Substitutions in an antibody Fv against an Hpt domain-containing protein

The target is an Hpt domain-containing protein from Spartinivicinus: MIESHVDLDAILELKAVMEDEFAMLVETFMRDSSMRIEGMASAIAESDAYRLRELAHSMKGSCFNMGIMPLGNMCLTLEEKGKKGDIRGTETVLADIEQEYKLVEGFLKSTIN

The starting Fv, numbered sequentially along each chain, is: VH: DVQLQESGPGLVKPSQSLSLTCTVTGYSNPSKYVLNWIRQFPGNKLEWMGYILLDGDTDYNPSLKSRISITRDTSKNQFFLQLNSVTTEDTATYYCAILTDAVDYWGQGTLVTVSA VL: DIVLTQSPTIMSVSPGEKVTLTCSASSSVSTDDLYWYQQKPGSSPKVWIYSTSKLASGVPARFSGSGSGTSYSLTISSMEAEDAASYFCLQDDTDPYTFGGGTKLELK

Every structure, gain, loss and neutral result described here is computed rather than measured.

The first mutant is heavy-chain D55E, at an aspartate that forms a salt bridge with target K81. It scores below the starting sequence, which remains the working design. Glutamate keeps the bridge, so the contacts do not explain the drop.

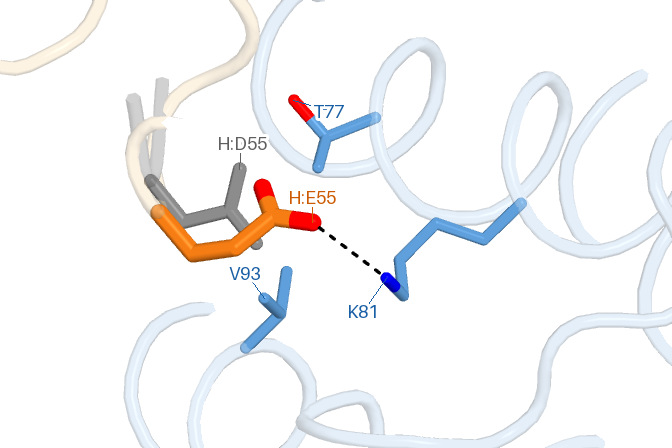
Heavy-chain D55E beside target T77, K81 and V93, with the old side chain gray, the new one orange and the target blue. Throughout, dashed lines are the polar contacts of just the one model drawn; only those that persist from model to model count as bonds in the text.

Heavy-chain V34Y/T100M replaces a valine that touches target N73 and L76, with a backbone hydrogen bond to N73, and a threonine lying against target F64 and M69. Computed binding goes down sharply. The model finds no reliable placement for the Fv. Both side chains grow, so crowding is plausible, but neither can be singled out.

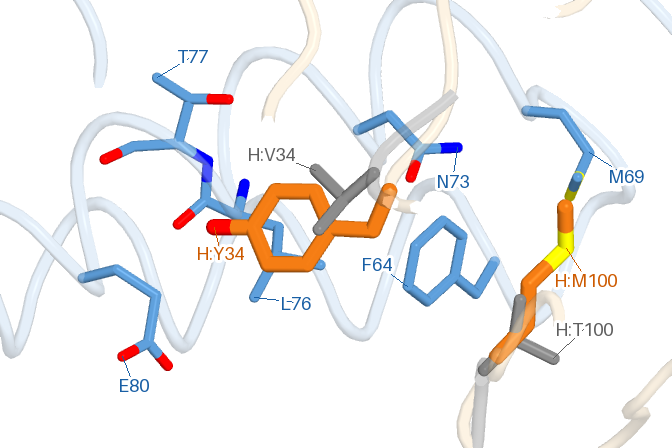
Heavy-chain V34Y/T100M laid onto the earlier pose, near target F64, M69, N73 and L76.

Heavy-chain L53A trims a leucine resting on target T77 and E80. The change is predicted to be very damaging, and the binding orientation becomes uncertain. Alanine probably leaves bare a surface that leucine covers.

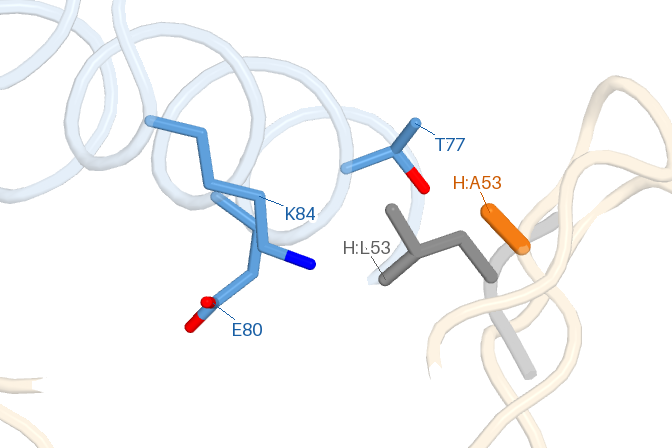
Heavy-chain L53A with target T77, E80 and K84.

Next, heavy-chain D101E is paired with light-chain D95L. The first aspartate only grazes target K60, G61 and F64, while the second sits near the like charge of target E80. The mutant scores above the working design and replaces it. Heavy-chain E101 reaches target K60 in a salt bridge, and light-chain L95 lies against target K84. Heavy-chain D59 also gains a bridge to that K84, although heavy-chain V34 loses its bond to target N73. Longer reach and relief of repulsion may both help, but their shares are unknown.

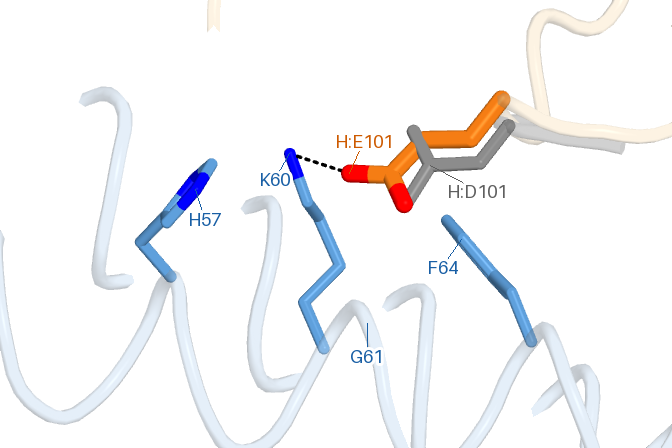
Heavy-chain D101E with target H57, K60, G61 and F64.

In heavy-chain Y33H/T100M, the original tyrosine brushes target N73 and the threonine contacts target F64 and M69. By the model, this mutant is much less likely to bind. The Fv docks differently, with H33 bonded to the backbone of target N65 and M100 against target L14, L25 and N65. These new contacts apparently do not make up for leaving the original arrangement.

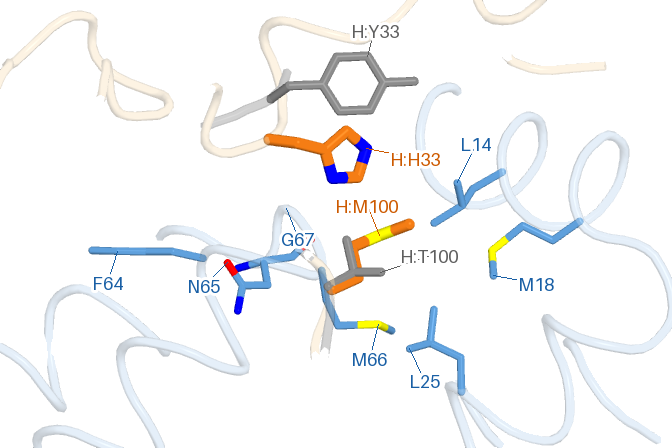
Heavy-chain Y33H/T100M near target L14, L25 and N65, with the old binder laid onto the new pose.

Heavy-chain L54I alters a leucine that touches target N73 and M74 and bonds through its backbone to target T77. Computed binding goes up, and the substitution is carried forward. Isoleucine keeps those contacts and adds packing against T77, while the bond from heavy-chain V34 to target N73 returns. Branching nearer the backbone seems to fit this helical surface more closely.

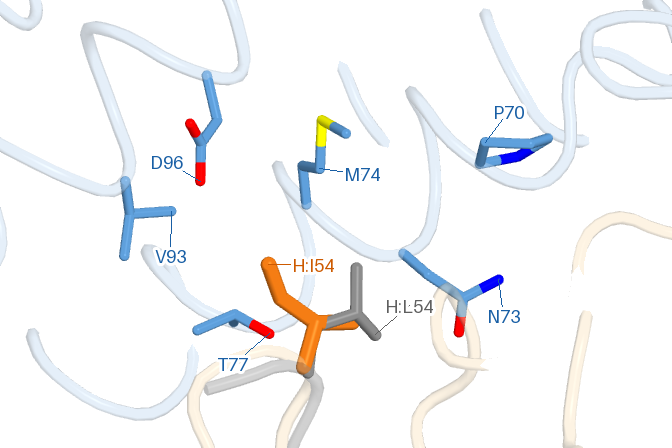
Heavy-chain L54I with target N73, M74 and T77.

Heavy-chain L99W enlarges a residue in only marginal contact with target F64. It scores far below the working design. Tryptophan finds no lasting partner on the target, the Fv shifts, and light-chain Y97 loses its packing against target E80. The large ring may disturb how the binding loops sit together.

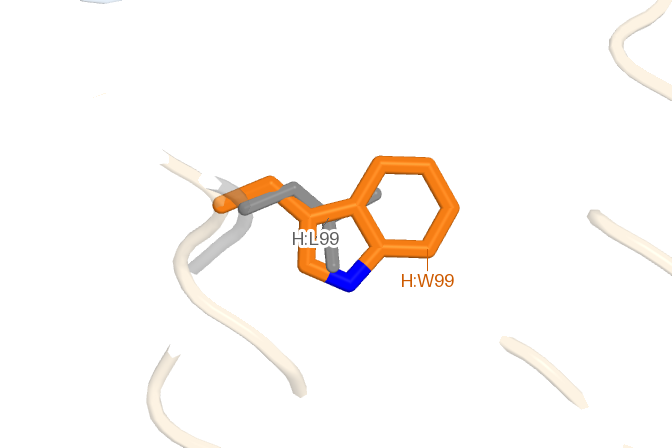
Heavy-chain L99W, with the old binder laid onto the new pose.

Heavy-chain Y27R/V34L changes a tyrosine that now touches target E3 and bonds to the backbone of target D7, along with the valine on target N73 and L76. Computed binding falls steeply. R27 only skims target E3 and S4, and L34 retains just the L76 contact. Light-chain contacts with target R53 and E80 also thin out, suggesting a disturbance that spreads from one or both sites.

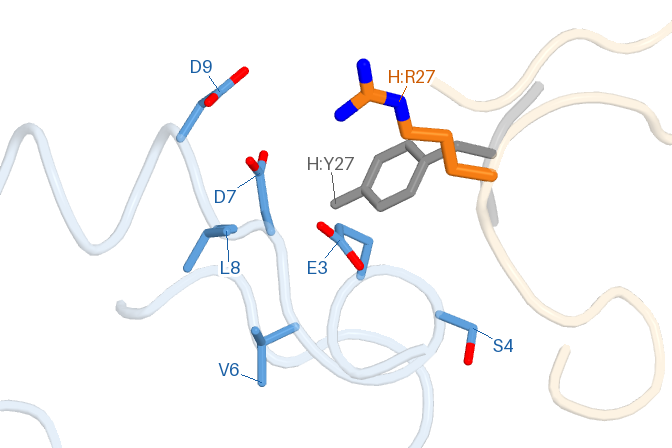
Heavy-chain Y27R with target E3, S4 and D7.

Light-chain D93E/Y97K involves an aspartate held to target R53 by a salt bridge and a backbone hydrogen bond, and a tyrosine that both leans on and bonds to target E80. The pair is predicted to be damaging. Both new residues make only faint contact, and light-chain L95 leaves target K84, though light-chain D92 gains a bridge to target K83. Fit seems to matter beyond charge, since lysine forms no bridge with the acidic E80.

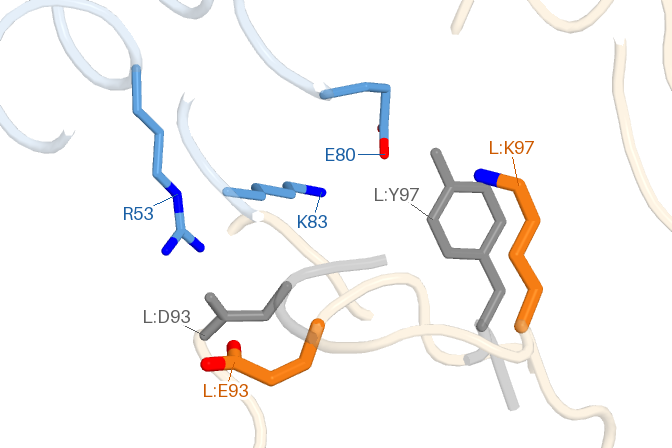
Light-chain D93E/Y97K with target R53, E80 and K83.

Heavy-chain L53Y comes with light-chain D32Y, replacing the leucine on target T77 and E80 and an aspartate hydrogen-bonded to target H57. The model makes this mutant far less likely to bind. There is no trustworthy pose to inspect, though either ring could be too bulky for its site.

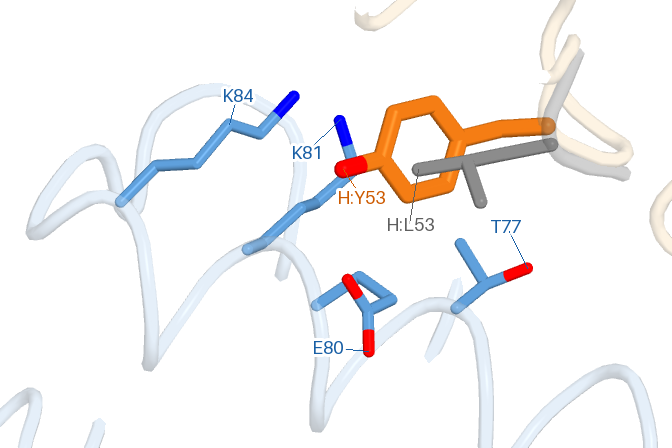
Heavy-chain L53Y laid onto the earlier pose, near target T77, E80, K81 and K84.

Heavy-chain K32Y swaps a lysine lying across target P70 and M74. It scores about level with the working design and is not kept. Tyrosine preserves both contacts and adds target H5. The lysine's hydrocarbon stem and the aromatic ring probably serve equally well here.

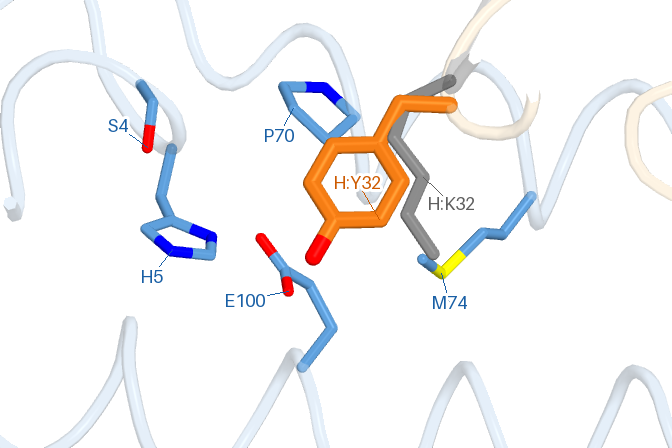
Heavy-chain K32Y with target H5, P70 and M74.

Light-chain D93E/L95Y changes the aspartate paired with target R53 and the leucine against target K84. Computed binding goes down. E93 keeps the backbone bond but loses the salt bridge. Y95 still touches K84 and bonds to target E80, but light-chain Y97 stops packing there. Both mutants carrying D93E lose the R53 bridge, which suggests that the shorter acid fits better, although neither isolates it.

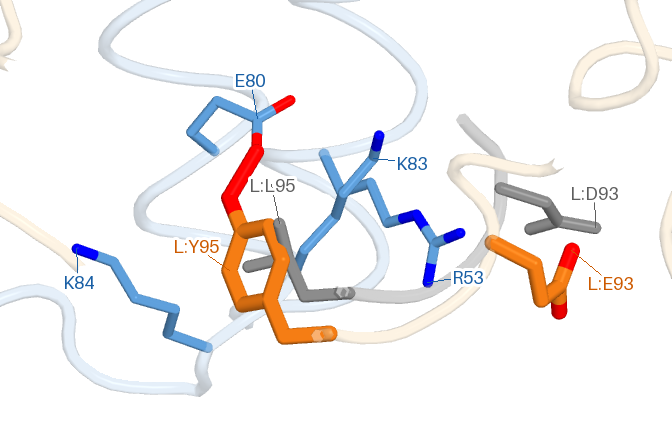
Light-chain D93E/L95Y with target R53, E80, K83 and K84.

Heavy-chain L53F/D55E revisits the leucine on target T77 and E80 and the aspartate that bridges to target K81 and touches target V93. The result scores far below the working design. Phenylalanine keeps the leucine's partners and glutamate keeps K81, but the V93 contact goes. So do the bonds from heavy-chain I54 to target T77 and heavy-chain D57 to target K84, and the backbone bond from light-chain D93 to target R53. The added bulk may push the surfaces out of register.

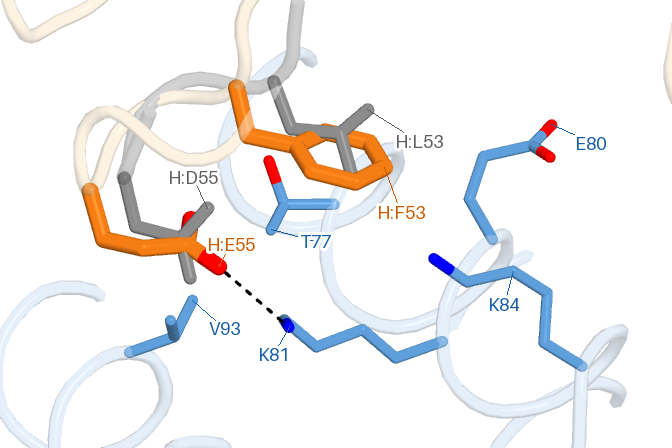
Heavy-chain L53F/D55E with target T77, E80, K81 and V93.

Heavy-chain T100Q/V103H replaces the threonine on target F64 and M69 and a valine with no consistent target contact. The pair is predicted to be advantageous and joins the working design. Both new side chains lie against F64 and M69, with Q100 hydrogen-bonded to target N73 and H103 to the backbone of target F64. Heavy-chain K32 and Y33 give up packing on target M74 and M69, respectively. The gain probably comes from covering a hydrophobic patch while bonding to its polar rim, though neither substitution can take the credit alone.

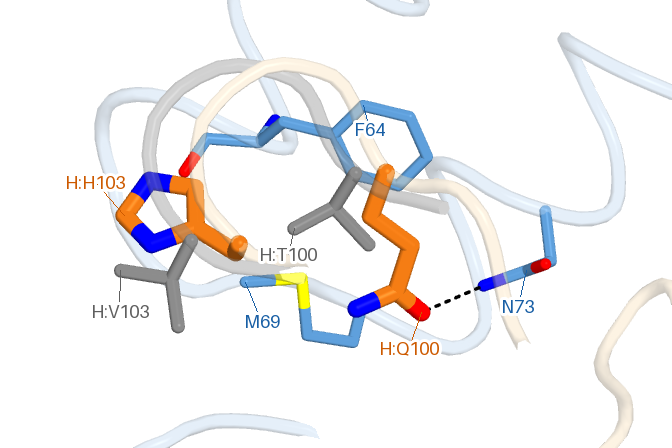
Heavy-chain T100Q/V103H with target F64, M69 and N73.

Heavy-chain Y51H/D55F alters a tyrosine that touches and bonds to target E80, and the aspartate at target K81 and V93. By the model, it is less likely to bind. H51 touches E80 without the hydrogen bond, and F55 rests on target V93 and D96 with no bridge to K81. Heavy-chain V34 and D57 also lose their bonds to target N73 and K84, respectively. Packing appears a poor exchange for these polar links.

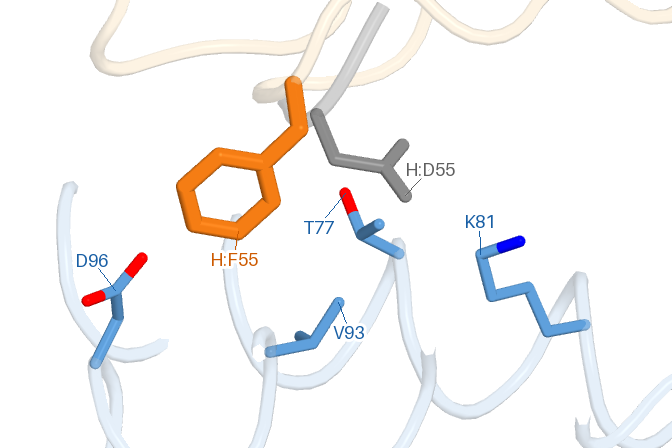
Heavy-chain D55F with target K81, V93 and D96.

Heavy-chain H103Y replaces the histidine that covers target F64 and M69 and bonds to the F64 backbone. It is predicted to be tolerated, with little change, and the working design keeps histidine. Tyrosine retains the packing without the bond, so ring contact may matter more here than the hydrogen bond.

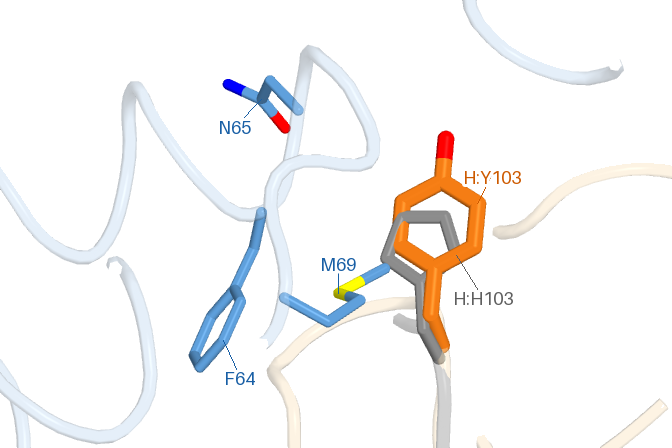
Heavy-chain H103Y with target F64, N65 and M69.

The best design carries heavy-chain L54I/T100Q/D101E/V103H and light-chain D95L. It scores far above the start, and its interface is predicted with confidence.

Its sequence is: VH: DVQLQESGPGLVKPSQSLSLTCTVTGYSNPSKYVLNWIRQFPGNKLEWMGYILIDGDTDYNPSLKSRISITRDTSKNQFFLQLNSVTTEDTATYYCAILQEAHDYWGQGTLVTVSA VL: DIVLTQSPTIMSVSPGEKVTLTCSASSSVSTDDLYWYQQKPGSSPKVWIYSTSKLASGVPARFSGSGSGTSYSLTISSMEAEDAASYFCLQDDTLPYTFGGGTKLELK

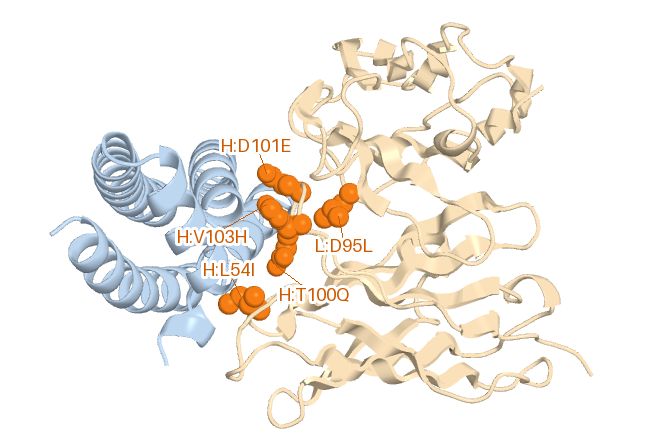
The whole final complex, with the target pale blue, the binder pale orange and side chains that differ from the start as orange spheres.

The predictions favor a binder that meets this target's basic residues with acids of suitable length: aspartates at heavy-chain 55, 57 and 59 for target K81 and K84, aspartate at light-chain 93 for target R53, and glutamate at heavy-chain 101 for target K60. Around target E80 they favor hydrogen-bonding tyrosines at heavy-chain 51 and light-chain 97, with leucine in place of an acid at light-chain 95. The helix bearing target N73 and T77 suits compact aliphatic residues, namely heavy-chain V34, L53 and I54, while target F64 and M69 suit glutamine at heavy-chain 100 together with a ring at 103.

The predictions argue most directly against shrinking heavy-chain L53, lengthening heavy-chain D55 or placing tryptophan at heavy-chain 99. Aromatics at heavy-chain 53, larger residues at heavy-chain 34 and methionine at heavy-chain 100 also look unfavorable, although each appears only alongside another substitution.